A protein surface that mixes oily side chains with acidic ones poses a double problem: a partner has to fit its shape while also competing with water for its polar groups. Our example is the Stage 0 sporulation protein A homolog from an uncultured Blautia species, and the partner is a 66-residue minibinder with three helices. All structures and binding effects described here are computed, and none is measured.

The target sequence: MISEEKRREKYLIDDVPFIREQEVSETTAEIPFFKLRPSRIIKTLLIAEDNDLNYEILEEQLEMYGIHCVRAVNGKECVQLFEGAPSGTYDAILMDMQMPVMNGLDAARAIRALPFPEAKQIPVIALTANAYLEDAQKCKEAGMNDHMSKPVQIEQIIRTVEKWMK

The starting binder: MRSFDDFTEEELKALRKAYRELKKSELYAEVKRALANFGYFDNSERSIYLILLIFYRIYKRYRRNQ

The predicted pose of the binder on its target:
Amino acid sequence: MISEEKRREKYLIDDVPFIREQEVSETTAEIPFFKLRPSRIIKTLLIAEDNDLNYEILEEQLEMYGIHCVRAVNGKECVQLFEGAPSGTYDAILMDMQMPVMNGLDAARAIRALPFPEAKQIPVIALTANAYLEDAQKCKEAGMNDHMSKPVQIEQIIRTVEKWMK
Amino acid sequence: MRSFDDFTEEELKALRKAYRELKKSELYAEVKRALANFGYFDNSERSIYLILLIFYRIYKRYRRNQ
């Protein structure tokens, strides 16, 4: 009998026997939503992400941990959604830095310039393609609290957000 | 993290169906590239169940929007 550990450790996504099985008949079965490990303190994140699939994958992972997601499709919308929301609506902002309309640096600066206390305090965390020190300094100068370089696992995202929420 | 023992046979059937349908679609390559941003790639040690559940959720949204 093959152990569960060996199956999980050795398979590539396309080679998993579970996926390669015989023809599957029609089914209407639904997989219930379930939580893997609910976050104790994160309830709602505002996420600036212009790529639909990147957002959907991030949202699905976060919702498995009990975290509600609100999407901004660019930096301008991110600023608008944050400004228009009652205080306490969002626990943190995740800012994808590779956005074409308004980049994450400009969006962070715009958020920090808003004339109310939460705008100075809300955690803003960058998701970057590059891990160079210069990118970290630019994020800090724009008023971001932290940054994470892709690829980034969902557990690291959760830990980083929780670090800044105190 | 949920294990294979936590899925019913009908749930596993639904996961297999969703993956096969997505694999046939024009979205498959793009979904794989997007998953790589979160460490879900050929050499990933992350749970295969989590990957399959993500595919299932994406497939369900894709079907609903047709």

Every change is made in the binder, and each variant is compared with the best design so far, which we call the parent sequence.

We begin with L52D, in helix 3: binding is predicted to worsen. L52 rests against the target's F18 and I19, whereas the aspartate variant has no reliable pose. We can infer that a charge is poorly suited to such nonpolar neighbours.

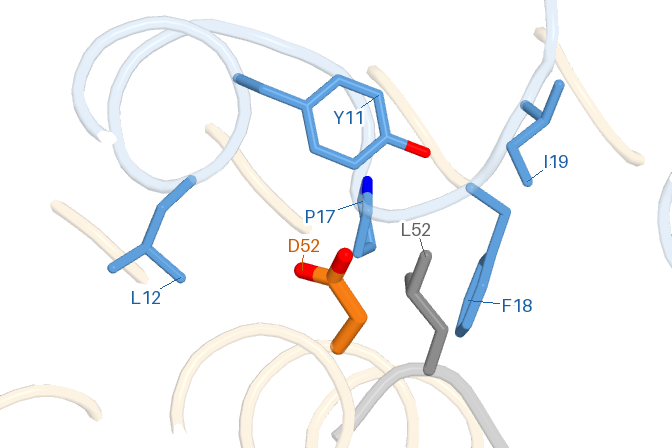
L52D near target F18 and I19, with the old side chain gray, the new one orange and target residues blue. In every panel, a dashed line is a polar contact in that particular model; only those that persist from model to model count as bonds in the text.

Carrying I48F, L52V and K60L, the binder is expected to attach less firmly. In the parent, I48 touches target V16, L52 touches target F18 and I19, and K60 pairs with target E30. The variant's placement is too uncertain to read new contacts from, and no single change can be blamed.

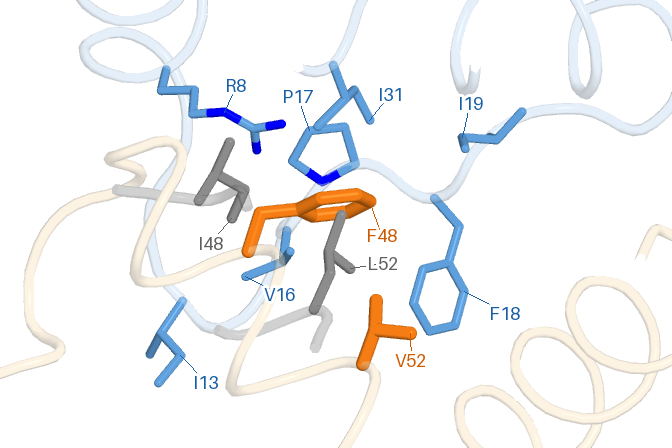
I48F and L52V near target V16, F18 and I19.

Variant R16F, modelled against the target, shows a large gain in affinity. In helix 1, the arginine lies against target V24, while the phenylalanine settles against target R20 and E21. Even charged residues have nonpolar stems, which plausibly suit a flat ring. Elsewhere, binder R46 gains a hydrogen bond to target Y65. This variant becomes the parent sequence.

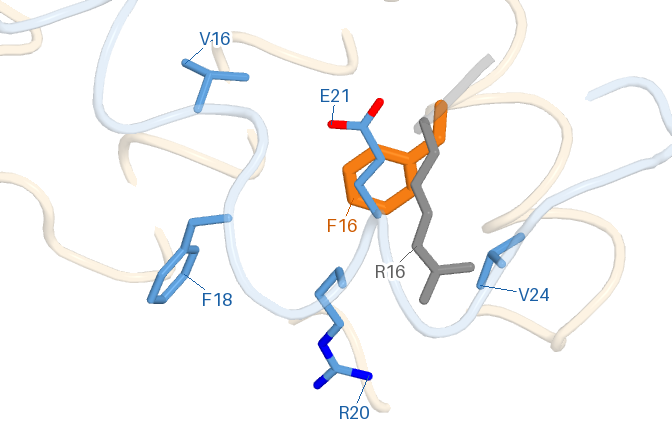
R16F among target F18, R20, E21 and V24.

With D6L, in the N-terminal loop, predicted binding worsens greatly. Neither side chain holds a steady contact, yet the binder shifts, and helix 1 loses contacts with target T27, A29 and I31. Nothing at position 6 itself explains this.

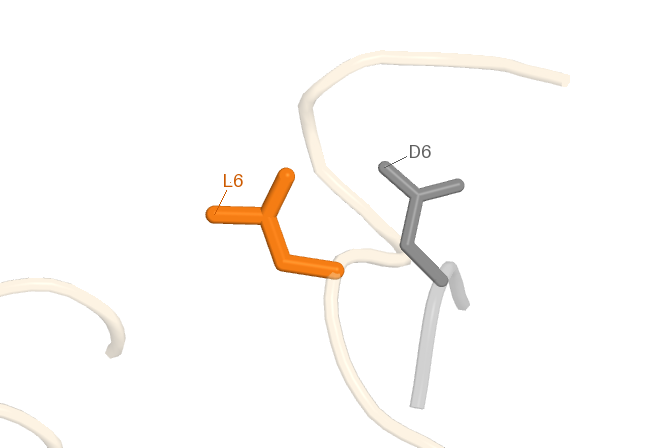
D6L, with the parent laid onto the variant's pose and no target residue near enough to draw.

Given S3F, D6L and L53Y together, the binder should attach more firmly, by prediction. Position 3 makes no steady contact before or after, but L6 now reaches target F34. In helix 3, L53 touches only F34, whereas Y53 spans target I31, F34 and M64 and hydrogen bonds to the F34 backbone. Tyrosine is an attractive explanation, though it is not isolated, and D6L evidently depends on its context. All three changes enter the parent sequence.

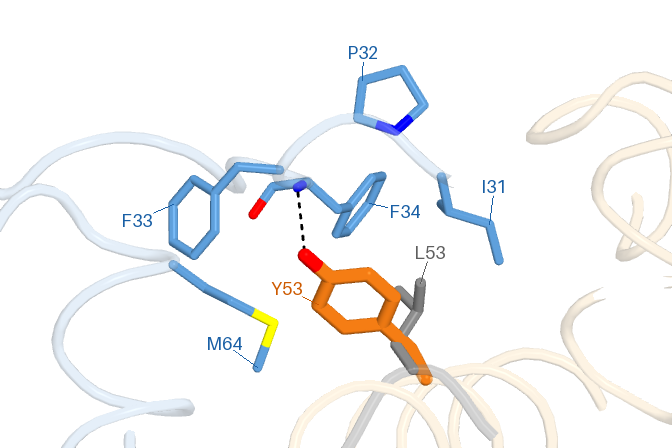
L53Y beside target I31, F34 and M64.

Variant K60Q gives essentially no change in predicted affinity. The lysine in helix 3 forms a salt bridge with target E30, and glutamine puts nothing steady in its place. The pair may be worth little because water solvates both charges well. The parent keeps K60.

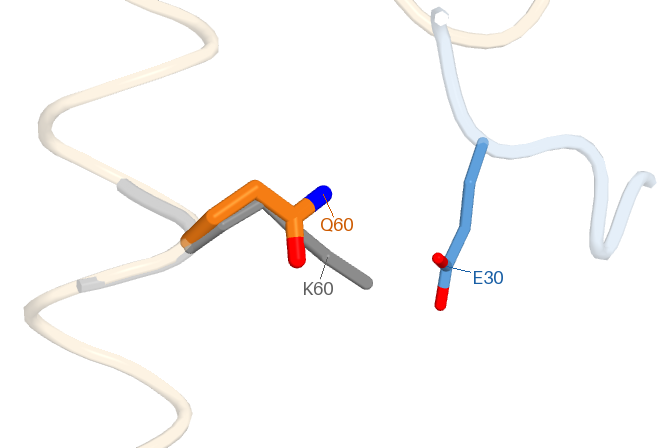
K60Q beside target E30.

Next comes F38Y, in helix 2: modelled binding worsens. Both rings lie against target I57, L58 and Q61, so the contacts alone do not explain the loss. Perhaps the added hydroxyl gives up water without finding a good partner.

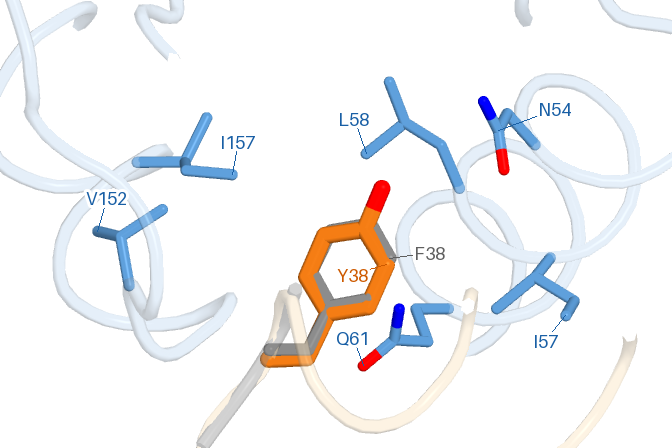
F38Y among target I57, L58 and Q61.

Carrying K17I, the binder is expected to attach about as firmly as before. K17, in helix 1, pairs with target E26 and hydrogen bonds to the backbone of target T27, while isoleucine leans on target V24. Nonpolar contact seems to offset the polar bonds lost, and the parent stays as it is.

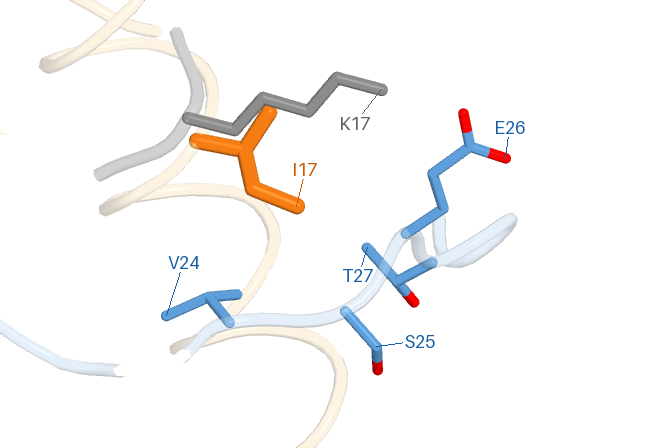
K17I near target V24, E26 and T27.

Variant Y62V shows a large loss in computed affinity. Near the end of helix 3, the tyrosine covers target L53 and E56 and hydrogen bonds to the latter. Valine makes no steady contact, presumably because it is too short to reach them.

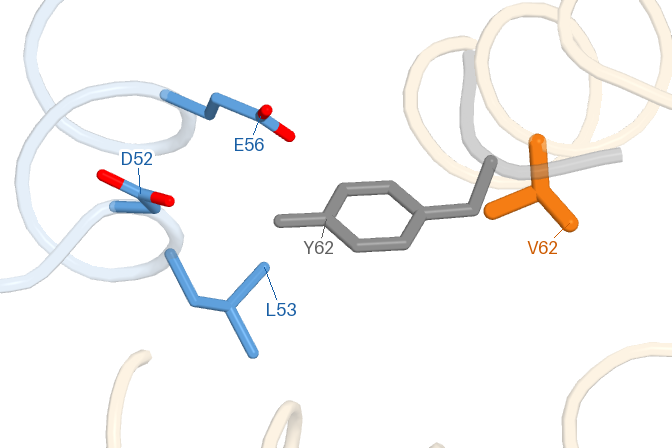
Y62V near target L53 and E56.

Now take A18I, F38Y and Y62R together: predicted binding worsens sharply. Position 18, in helix 1, has no steady contact either way. Y38 adds target I157 to its neighbours, and R62 exchanges the tyrosine's packing for a salt bridge with target E56. The binder shifts, and its helix 1 loses contacts with target T27. F38Y is unfavorable alone, but the shares here cannot be separated.

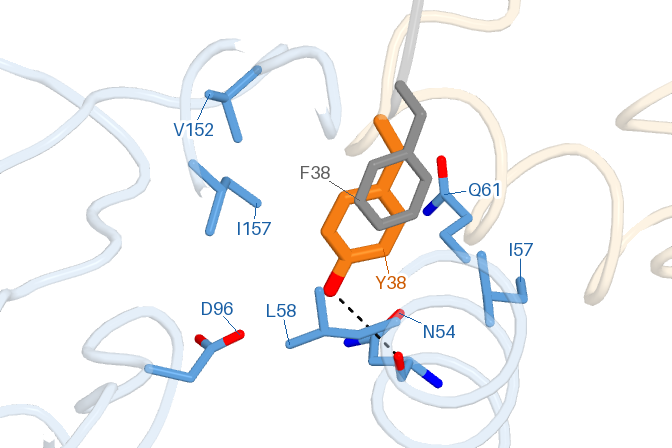
F38Y near target I57, L58, Q61 and I157.

With N43E, the binder is predicted to attach far less firmly. N43, in the loop before helix 3, only grazes target Y11, and glutamate finds no steady partner. Farther away, helix 3 loses contacts with target E56, E60 and M64. Added negative charge or altered loop geometry might be responsible, but the local contacts do not say.

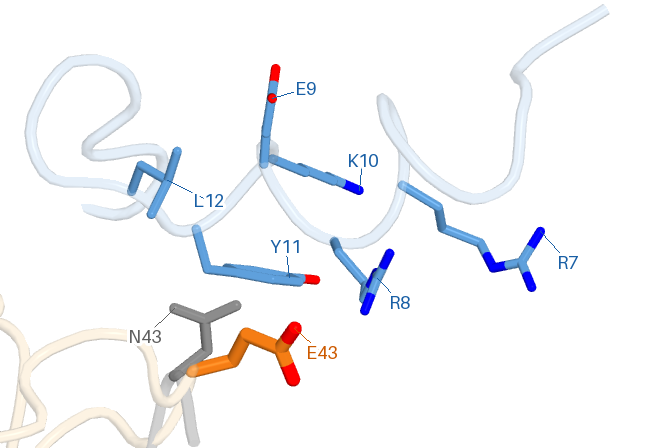
N43E near target Y11 and L12.

Variant F7L yields a gain in predicted affinity. In the N-terminal loop, F7 rests on target I31, which leucine scarcely reaches. Meanwhile, binder F3 gains contact with target F34, and binder Y53 with target F33. The smaller side chain may let its neighbours settle better. L7 joins the parent sequence.

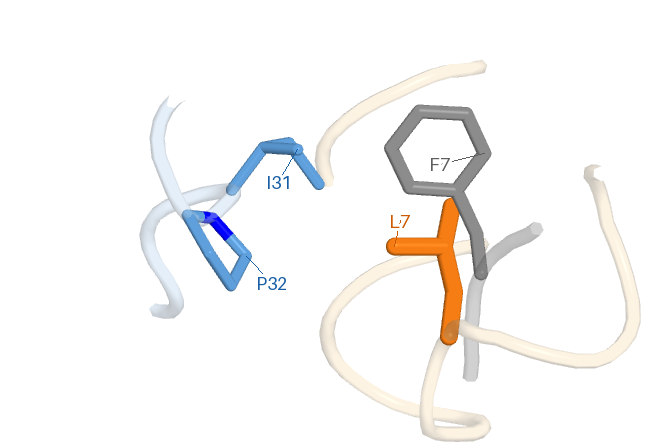
F7L beside target I31 and P32.

Consider Y49L, L50K and Y62R, all in helix 3: modelled binding worsens greatly. Y49 and L50 both touch target F34, and L50 also touches target M64. L49 has no steady contact, and K50 pairs with target E155 instead. R62 pairs with target E56, whereas Y62 has no steady contact in this parent. Binder Y28 and K32 also lose their bonds to target D14. The new salt bridges apparently cannot repay these losses.

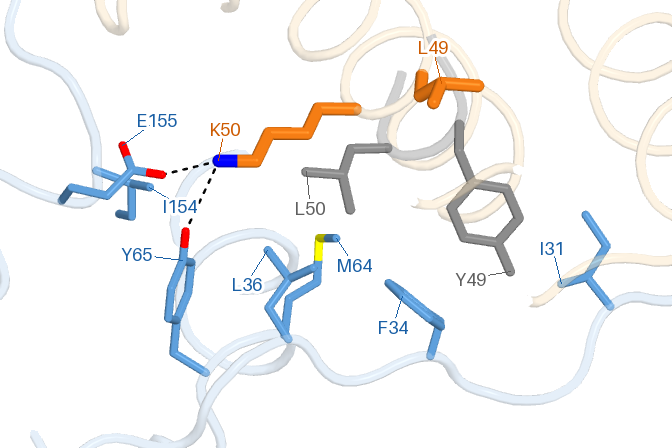
L50K and Y49L near target F34, M64 and E155.

Carrying F38Y alone on the present parent, the binder is expected to attach much less firmly. The ring leaves target I57, keeps L58, and meets target N54, L127, K150 and V152. Its neighbour, binder Y40, loses its hold on target Q61. A longer roll of neighbours need not mean a better fit, and again the hydroxyl seems hard to accommodate.

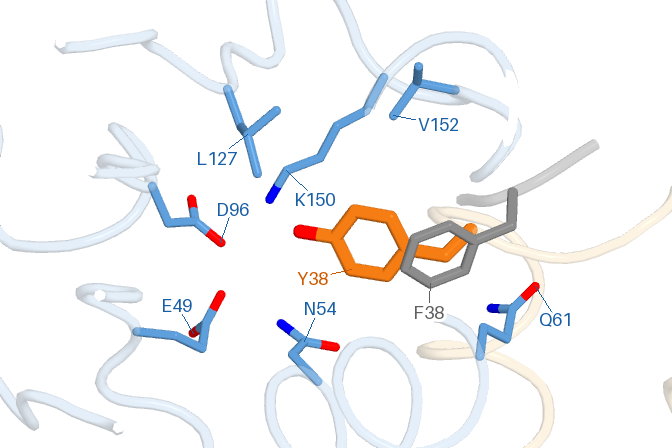
F38Y among target N54, Q61, L127, K150 and V152.

The variant with L35M, R61K and Y62R shows a loss in computed affinity. In helix 2, M35 keeps the leucine's contact with target I57 but not with target L12. In helix 3, K61 retains salt bridges to target E59 and E60 without the arginine's packing on E56 and E60. R62 again pairs with target E56. Thinner packing may be the cause, although no one change is isolated.

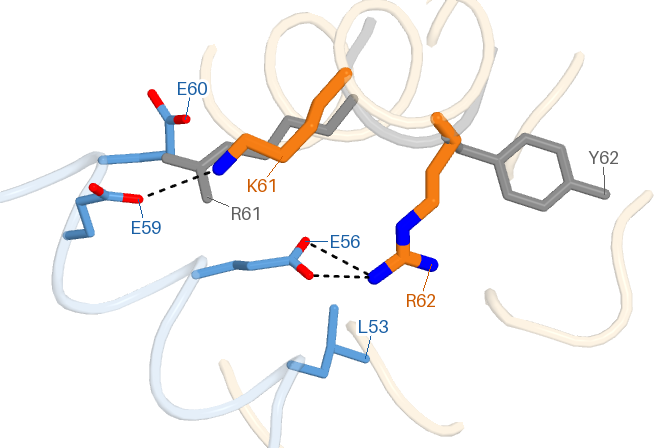
R61K and Y62R near target E56, E59 and E60, with the parent laid onto the variant's pose.

We turn to R61E: predicted binding worsens greatly. Arginine lies among the target's E56, E59 and E60, while glutamate makes no steady contact. The whole binder shifts, costing even helix 1 some contacts. Repulsion between like charges is the natural inference.

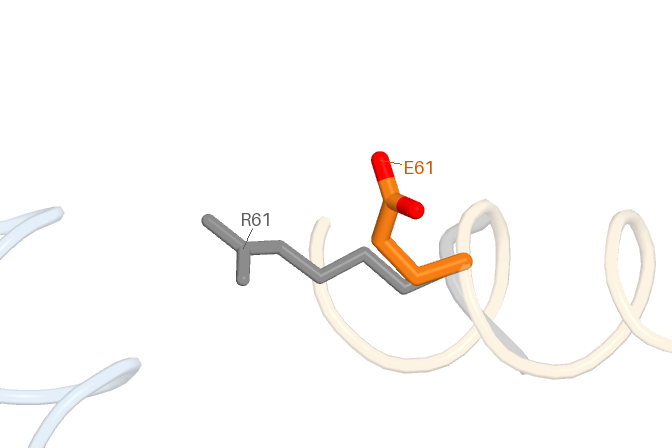
R61E, with the parent laid onto the variant's pose and no target residue near enough to draw.

Given Y19F, F41Y and R46P, the binder is predicted to attach far less firmly. In the parent, Y19 touches target I13 and I19, F41 touches target P151, and R46 bonds to target Y65 and E155. No dependable pose emerges for the variant. Proline cannot make those bonds and may disturb helix 3, but the other changes could contribute too.

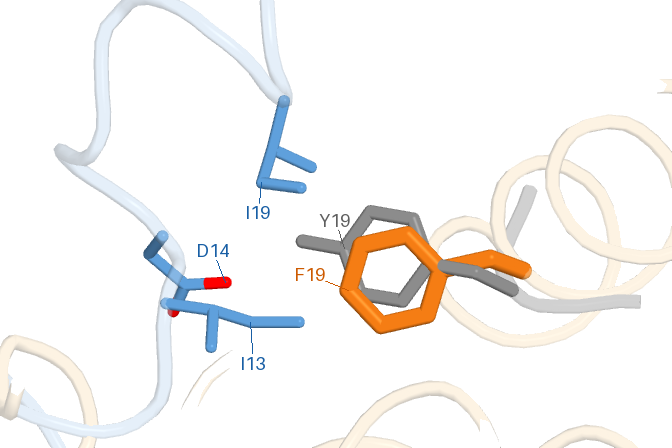
Y19F near target I13, D14 and I19, with the variant laid onto the parent's pose.

The variant with E11I, F38Y and Y49R shows a large loss in modelled affinity. In helix 1, E11 touches target I31 and P32, whereas I11 meets target F34. Y38 exchanges target Q61 for N54. R49 loses the tyrosine's contact with target F34, and binder L50 loses that contact too. F38Y is already suspect, and the disturbance around F34 may add to its cost.

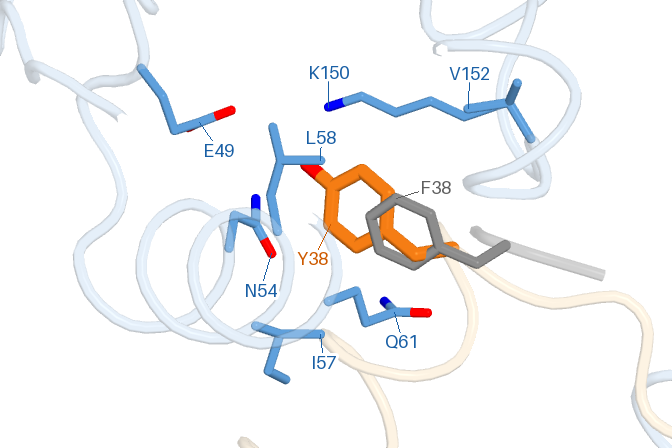
F38Y among target N54, I57, L58 and Q61.

The best design overall carries S3F, D6L, F7L, R16F and L53Y. It has a confidently modelled interface and is predicted to bind far better than the starting binder.

Its sequence: MRFFDLLTEEELKALFKAYRELKKSELYAEVKRALANFGYFDNSERSIYLILYIFYRIYKRYRRNQ

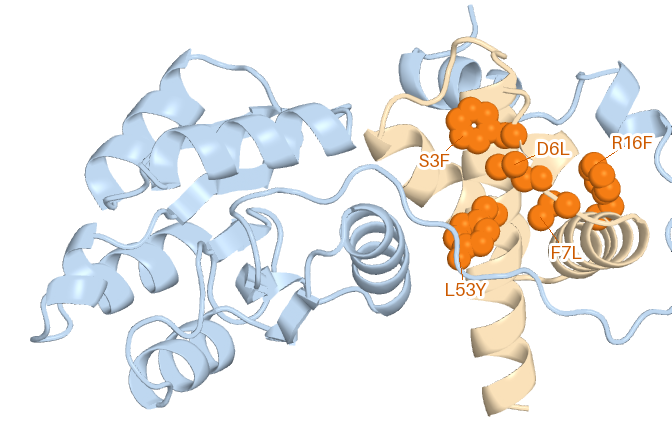
The final complex, with the target pale blue, the binder pale orange and the changed side chains as orange spheres.

What does this target want from a binder? The predictions favor nonpolar cover for its oily patches. Binder position 16 does well with an aromatic ring, which in the final model lies against target F18, I19 and Q22. Leucine is favored at 52, where it ends up beside target I13, and phenylalanine at 38, against target I57, L58 and Q61. The patch around target I31, F33, F34 and M64 is served by binder F3, Y49, L50 and Y53, although their separate contributions are untested. Nearby, position 7 prefers leucine to phenylalanine.

Among polar contacts, the predictions favor arginine at binder position 61, facing target E59 and E60, while the salt bridges from binder K17 and K60 appear replaceable. They argue against acidic side chains at binder positions 43, 52 and 61, tyrosine at 38, and valine in place of Y62. They also give no support to exchanging established packing for a new salt bridge.